Target: RNA-binding S4 domain-containing protein, or one domain of it: MPIIEFTLAEGSPFIEVNQLLKATGVCDSGGAGKMLVAEGHVSVGGEIETRKTAKIRPGQIVTCGDVRIVVRAS
Starting nanobody, numbered sequentially along the chain: EVQLVESGGGLVRAGGSLRLSCAASLRSSSFSIFNAGWFRQDPGKEREFVAAIFWSDGSTSYPDSVKGRFTISKDNARNAVYLQMNNLKPEDTAVYYCAVRAFSERLNRITRYWGQGTQVTVSS

Predicted starting complex, target first:
């Protein structure tokens, strides 16, 4: 299973899930990221996430399809 | 990098069928396909989404304009994606593009790749 390690920007305590999907290349825009979330394609910590701009913090794992995104602090 | 080659386009009468193929050449084994899709473009318009398939579970997505008429499928062994187009209509006339999102472990990201396109023309 592919793993992307995403490091938060310096001083940022979180990233919104739709922006994380954009930043990792899963989708092309924050809007497209919101749609992936709304359609039930995204899980956080193994639970389906439906909040389109859910805050993702260091140590959390986001999955979409075969891709696992691990979020790290800067 | 990923290179995509589409084939199977052509001229067909309304009501007919075509099958498009897209072969992905993965330059390195460090690339893996995340999803694939087909888009089409009329002259002077933006590219329109036509079909998508997730590589992990084969789940598919279509807009209402083609649902029930078009079917996307994949062949994991060949890194290939197909579009079966049935009951074609003149409004399906467009250049069809294969698109693939591939994960690169080396690049630590997913990147979208496009083919050069194949023409589909549906005559009345």
């Amino acid at each position: 299973m592919p793993i992307i390690e995403f490091t938060l920007a310096e001083g940022s305590p979180f990233i919104e899930v739709n922006q994380l999907l954009k930043a990792t290349g899963v989708c092309d825009s924050g809007g497209a990221g919101k749609m992936l979330v709304a359609e039930g394609h995204v899980s956080v910590g193994g639970e389906i996430e439906t909040r389109k701009t859910a805050k993702i913090r260091p140590g959390q794992i986001v999955t979409c399809g075969d891709v696992r995104i691990v979020v790290r602090a800067s | 990098e990923v290179q995509l080659v589409e084939s199977g386009g052509g001229l067909v009468r309304a009501g007919g069928s075509l099958r498009l193929s897209c072969a992905a050449s993965l330059r390195s084994s460090s690339f893996s396909i995340f999803n694939a899709g087909w888009f089409r473009q009329d002259p002077g318009k933006e590219r329109e989404f036509v079909a998508a398939i997730f590589w992990s579970d084969g789940s598919t997505s279509y807009p209402d304009s083609v649902k029930g008429r078009f079917t996307i499928s994949k062949d994991n062994a060949r890194n290939a994606v197909y579009l079966q187009m049935n009951n074609l209509k003149p409004e399906d006339t467009a250049v069809y593009y294969c698109a693939v999102r591939a994960f690169s472990e080396r690049l630590n990201r997913i990147t979208r790749y496009w083919g050069q396109g194949t023409q589909v023309t549906v005559s009345s």

The structures and outcomes below are all computed, not measured; they are plausible but remain untested.

What happens when the starting design, which is the current lead, takes a single edit in CDR2, S56->I?

Prediction: This design underperforms in silico, by a plain margin, so the starting design stays the current lead. S56 sits against G65 and D66 in a target loop, and with I56 the model no longer places the interface with confidence. A likely reason is that isoleucine gives up serine's small polar group beside the charged D66.

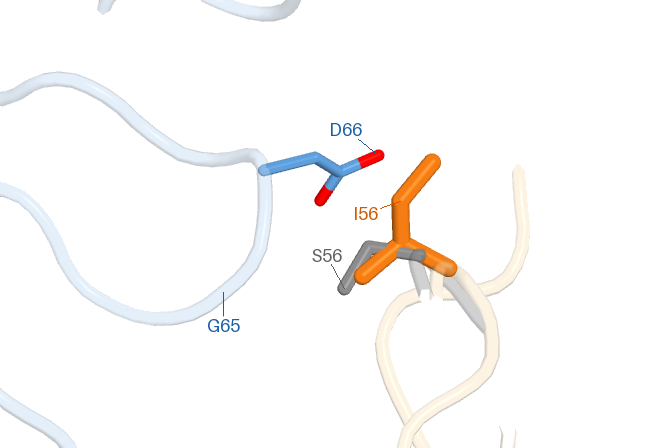
S56->I near target residues G65 and D66, with the old side chain in gray, the new one in orange and the target in blue. The close-ups each come from a single predicted structure, whose polar contacts are dashed; the text follows the consensus of the predictions, so the two can differ.

Two edits now fall in CDR3 of the current lead: R101->Q and F103->G. How does the pair fare?

Prediction: The modelled interface deteriorates by a large margin, and the current lead is kept. R101 pairs its charge with the target's D28, hydrogen-bonds to the backbone of V26 and lies against V26 and C27. F103 covers P2, I3 and I4. Neither replacement is placed reliably. Glutamine has no charge to offer D28 and glycine has no side chain to cover the isoleucines, which probably explains the loss, though the two effects can't be separated here.

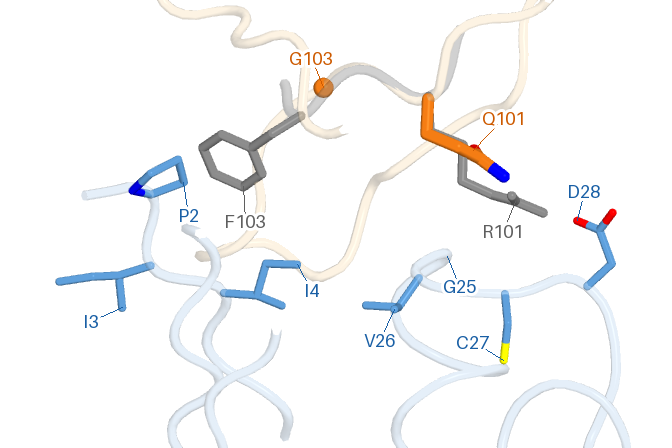
R101->Q and F103->G, laid onto the earlier design's pose, near target residues P2, I3, I4, G25, V26, C27 and D28.

What if CDR2 takes S56->Q while CDR3 takes R101->L?

Prediction: The combination is computed to be strongly unfavorable, so the current lead does not change. S56 had touched G65 and D66, and R101 had held D28 and V26; the model has no trustworthy placement for either new residue. Leucine is uncharged and cannot replace the salt bridge to D28, a probable contributor, but S56->Q may share the blame.

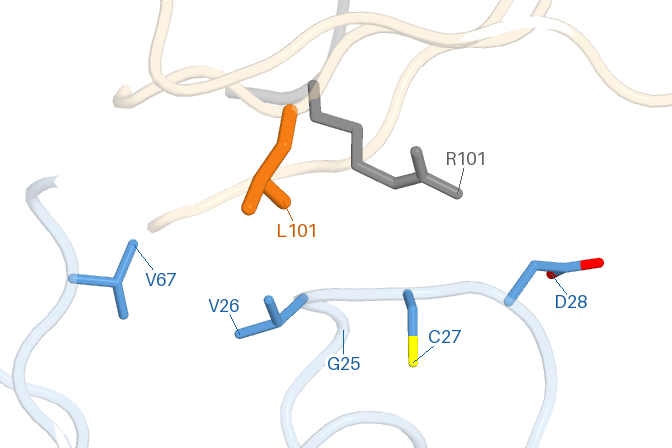
R101->L near target residues G25, V26, C27, D28 and V67.

Next to R101 in CDR3, what does the lone edit A102->V do?

Prediction: It outperforms the current lead in silico, by a plain margin, and V102 is carried forward in the new lead. The contacts do not say why: neither alanine nor valine makes a lasting contact with the target. Any benefit would have to be indirect, and the model does not show its source.

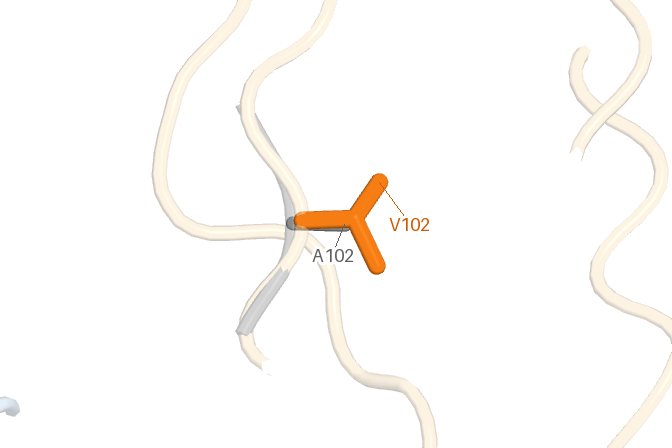
A102->V in CDR3, where no target residue is close enough to be drawn.

Two serines each gain a methyl group, S32->T in CDR1 and S59->T in CDR2. What is the effect?

Prediction: The pair underperforms in silico, plainly though not drastically, and the current lead keeps both serines. S32 only grazes the target's P2, and S59 only grazes H41. The threonines keep those same light touches, so the contacts leave the result unexplained, and nothing here tells which edit costs more.

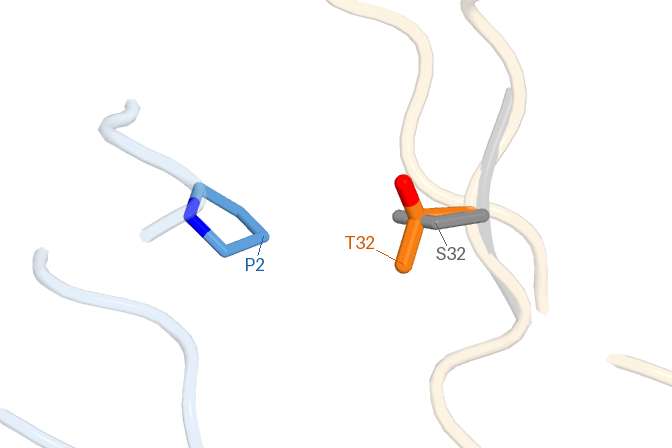
S32->T near target residue P2.

Suppose two phenylalanines become the larger aromatic, with F34->W in CDR1 and F103->W in CDR3. What follows?

Prediction: The modelled interface deteriorates by a large margin; the current lead stands. F34 nestles against V26, C64 and V67, while F103 covers P2, I3 and I4. With tryptophan at both positions, the model loses confidence in the arrangement. Both edits keep the aromatic character, so the added bulk is the likelier problem, at one position or both.

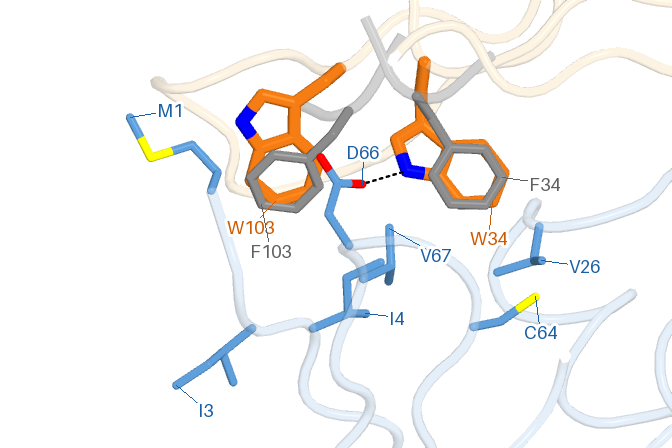
F34->W and F103->W near target residues M1, I3, I4, V26, C64, D66 and V67.

What does the current lead make of S59->G, a single edit in CDR2?

Prediction: It is computed to be unfavorable, by a plain margin, and S59 is retained. The serine's light touch on the target's H41 disappears, as glycine has no side chain to reach with. That is a small loss to see in the contacts, so it may be only part of the explanation.

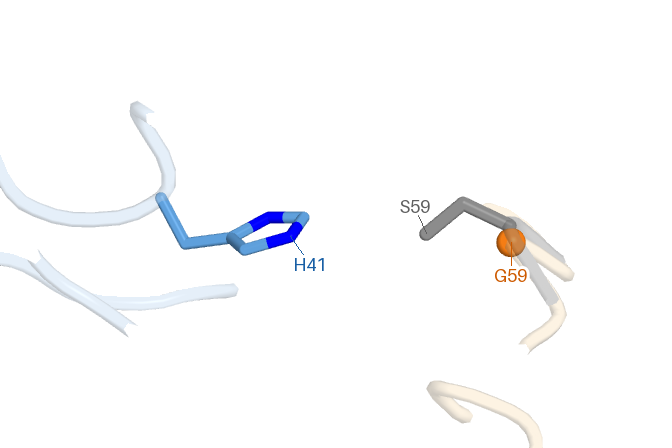
S59->G near target residue H41.

CDR3 now takes R101->K together with I110->V. Does the interface gain or lose?

Prediction: This design outperforms the current lead in silico, by a plain margin, and both edits are carried forward. K101 keeps the salt bridge to D28 and the hydrogen bond to the backbone of V26, adds one to the backbone of G25, and rests against V26. V110 keeps its backbone-to-backbone hydrogen bond with T24 and its contact with G25 and V26, but gives up I4 and V67. The retained positive charge at 101 probably matters, since it still answers D28; the pair's gain cannot be assigned to either edit alone.

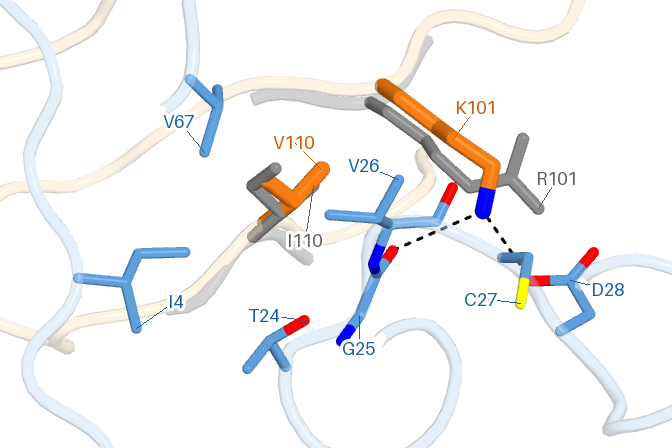
R101->K and I110->V near target residues I4, T24, G25, V26, C27, D28 and V67.

Three edits arrive together: S29->P in CDR1, S56->I in CDR2 and F103->Y in CDR3. How does the design compare with the current lead?

Prediction: It underperforms in silico by a large margin, and none of the three is kept. S29 had no lasting contact to lose, but S56 had met G65 and D66, and F103 had covered P2, I3 and I4. None of the new residues is placed with confidence. Exchanging a polar side chain for a greasy one beside D66 may contribute, but the trio does not reveal which edit does the damage.

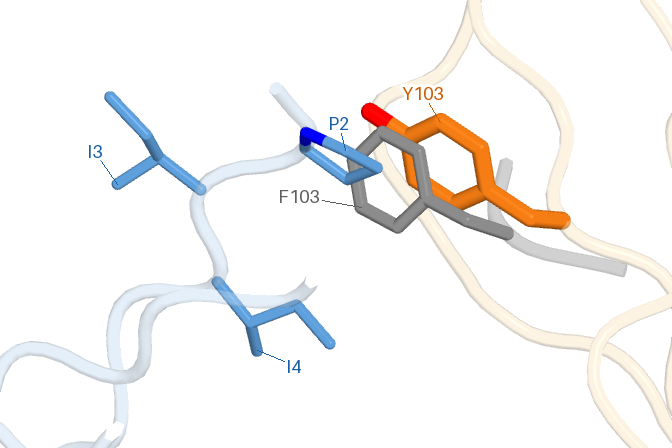
F103->Y, from the design that also carries S29->P and S56->I, near target residues P2, I3 and I4.

What if S29 is left alone, and only S56->I and F103->Y are made?

Prediction: The modelled interface again deteriorates by a large margin, leaving the current lead in place. The contacts of S56 with G65 and D66, and of F103 with P2, I3 and I4, are not reliably replaced. So S29->P is not needed for a failure of this size. The loss of polarity at 56 remains a reasonable suspect, but the pair still hides the share owed to F103->Y.

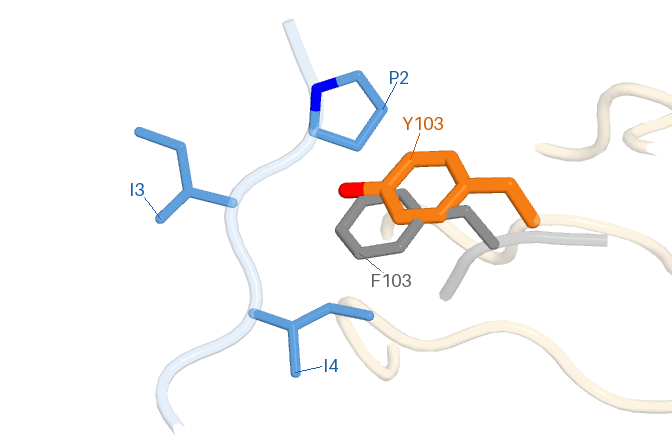
F103->Y, from the design that also carries S56->I, near target residues P2, I3 and I4.

Now S56->I is paired with a CDR1 edit, N35->A. Where does this leave the design?

Prediction: The two edits are computed to be neutral, about level with the current lead, which is therefore retained. Here I56 is placed confidently and still meets G65 and D66, as S56 did. Position 35 makes no lasting target contact with either residue, while the binder's R112 gains a contact with D28. Isoleucine at 56 thus looks tolerable in some settings, perhaps because it can still lie against the loop, but it brings no gain.

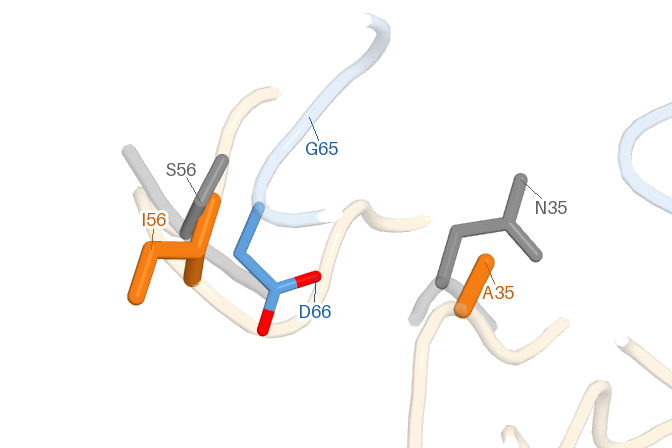
S56->I and N35->A near target residues G65 and D66.

With S56 unchanged, what do N35->A in CDR1 and F103->Y in CDR3 do together?

Prediction: This design outperforms the current lead in silico, by a plain margin, and becomes the new lead with both edits. Y103 covers P2, I3 and I4 just as F103 did, and adds a hydrogen bond to the backbone of I3. Tyrosine's hydroxyl makes that bond possible while its ring keeps the greasy contact, a likely source of the gain. Position 35 still makes no lasting contact, and its share is unknown.

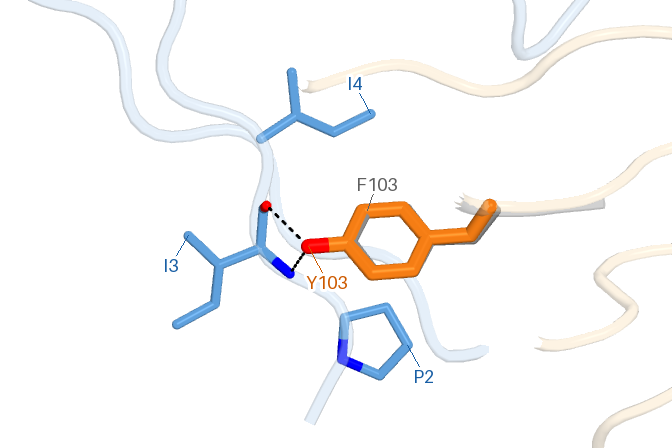
F103->Y near target residues P2, I3 and I4.

What if the valine at 110 in CDR3 goes back to isoleucine, V110->I?

Prediction: The edit is computed to be neutral, and the current lead keeps V110. I110 recovers contact with I4 and V67, and holds on to G25, V26 and the backbone-to-backbone hydrogen bond with T24. The extra contacts bring no visible advantage. Both side chains are greasy and similar in shape, which probably makes them near equivalents here.

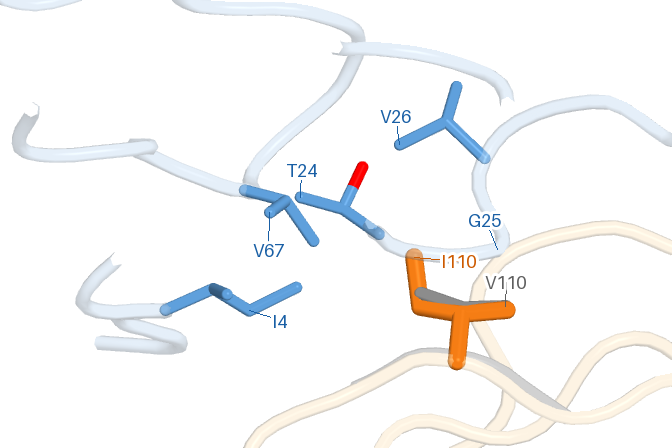
V110->I near target residues I4, T24, G25, V26 and V67.

How does the current lead respond to S59->N in CDR2 combined with R109->I in CDR3?

Prediction: The modelled interface deteriorates by a large margin, so both edits are dropped. In the current lead S59 has no lasting contact, whereas R109 hydrogen-bonds to the backbone of A23 and lies against T24. The model places neither new residue reliably. Isoleucine's side chain cannot form hydrogen bonds, so losing R109 is the more readable cause, though S59->N is not cleared.

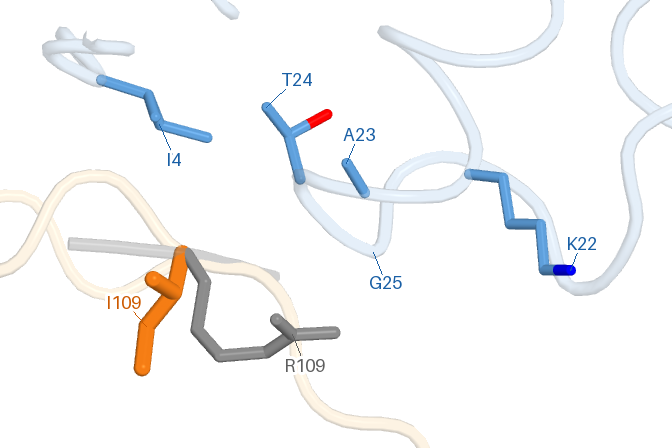
R109->I, laid onto the earlier design's pose, near target residues I4, K22, A23, T24 and G25.

Three edits come at once: S29->P and A36->M in CDR1, and T111->V in CDR3. What do they add up to?

Prediction: Together they outperform the current lead in silico, by a plain margin, and all three are carried forward. None of the positions makes a lasting target contact before or after. The visible changes lie elsewhere in the binder: F49, in the framework, now leans on M35, and S61, in CDR2, hydrogen-bonds to E39. The edits may act indirectly by shifting how the nanobody sits, but the contacts do not show which of them matters.

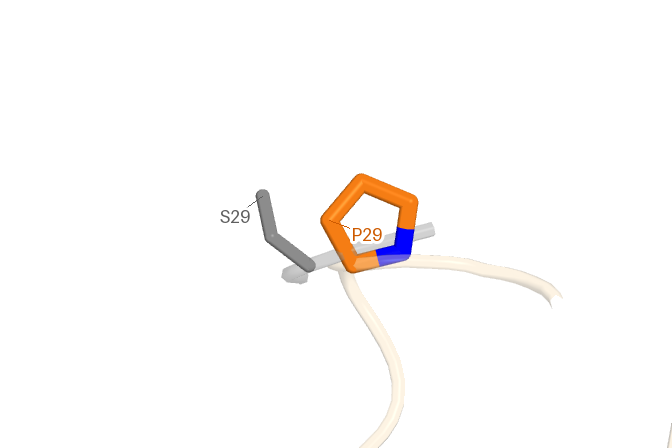
S29->P in CDR1, where no target residue is close enough to be drawn.

What becomes of the current lead with S32->D and F34->Y in CDR1 and Y103->I in CDR3?

Prediction: The trio is computed to be strongly unfavorable, and the current lead is unchanged. D32 rests more firmly on P2 than S32 did, Y34 keeps F34's contacts with V26, C64 and V67, and N108 gains a contact with E5. I103 still touches P2 and I4 and reaches D66 and V67, but loses I3 and the hydrogen bond to its backbone. Isoleucine has neither ring nor hydroxyl, so that exchange is the likeliest weakness, though the other edits are not excluded.

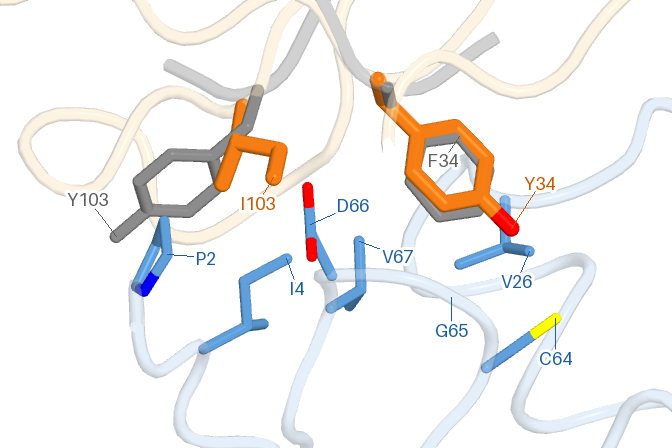
F34->Y and Y103->I near target residues P2, I4, V26, C64, G65, D66 and V67.

Finally, CDR2 takes three edits: F54->G, S56->D and S61->Y. What is the result?

Prediction: The design underperforms in silico by a large margin, and the current lead stands. G54 loses all of F54's contacts with L36, H41 and C64. D56 gains a hydrogen bond from its own backbone to D66, but also sets a like charge near that residue. Y61 meets L36 and H41 and hydrogen-bonds to H41, yet S61's bond to E39 is gone, as is F49's contact with M35. The missing phenylalanine ring and the repulsion at D66 both probably hurt, in unknown proportion.

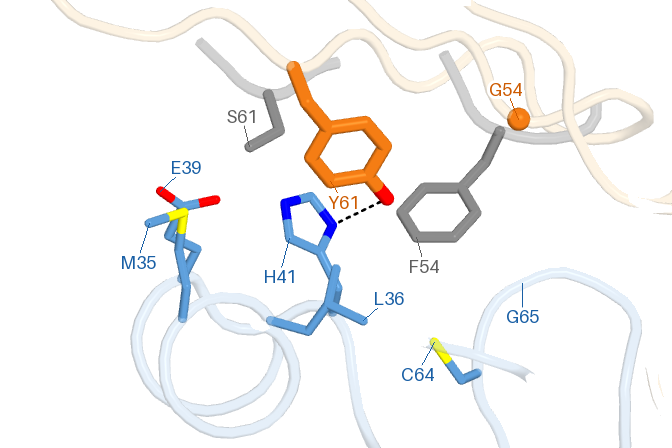
F54->G and S61->Y near target residues M35, L36, E39, H41, C64 and G65.

The best design overall is therefore the lead that joined S29->P, A36->M and T111->V to the earlier gains N35->A, R101->K, A102->V, F103->Y and I110->V. It outperforms the starting design in silico by a large margin, and its modelled interface is confident.

Final design: EVQLVESGGGLVRAGGSLRLSCAASLRSPSFSIFAMGWFRQDPGKEREFVAAIFWSDGSTSYPDSVKGRFTISKDNARNAVYLQMNNLKPEDTAVYYCAVKVYSERLNRVVRYWGQGTQVTVSS

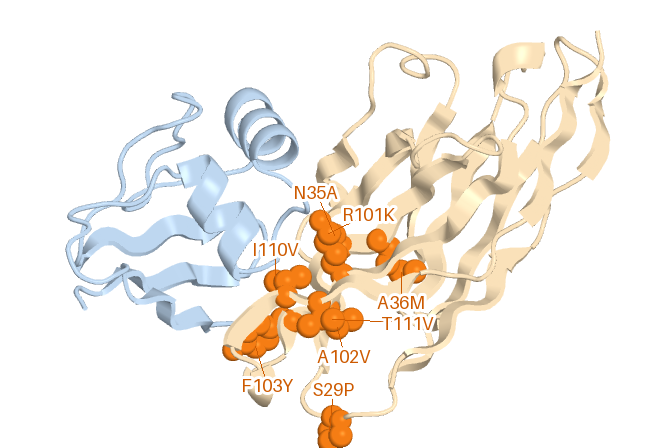
The whole final complex, with the target in pale blue, the binder in pale orange and the side chains that differ from the start as orange spheres.

What does this target want from a binder? The predictions favor a CDR3 that does most of the work. Position 101 should carry a positive charge to meet D28: arginine and lysine both serve, while the designs with glutamine or leucine there fall far behind, each with a second edit. R112 also pairs with D28 and was never varied. Position 103 favors an aromatic ring over P2, I3 and I4, with tyrosine adding a hydrogen bond; glycine, tryptophan and isoleucine appear only in losing combinations, and tyrosine itself fails alongside I56. Position 110 accepts valine or isoleucine about equally. R109 is worth keeping for its bond to the backbone of A23, and N108 for its bond to that of E5, although N108 was never tested.

Elsewhere, the predictions favor phenylalanine at 34, against V26, C64 and V67, and at 54, against L36, H41 and C64. The evidence against replacing either comes only from combined edits. Position 56 is best left a small polar serine beside D66: isoleucine ranges from neutral to harmful, and an added negative charge is a risk. S59 is also best left alone, since glycine there is unfavorable by itself, even though the residue barely meets the target. Finally, the gains from A102->V and from the S29->P, A36->M and T111->V set come without direct contacts, so they are better treated as features of this design than as general rules.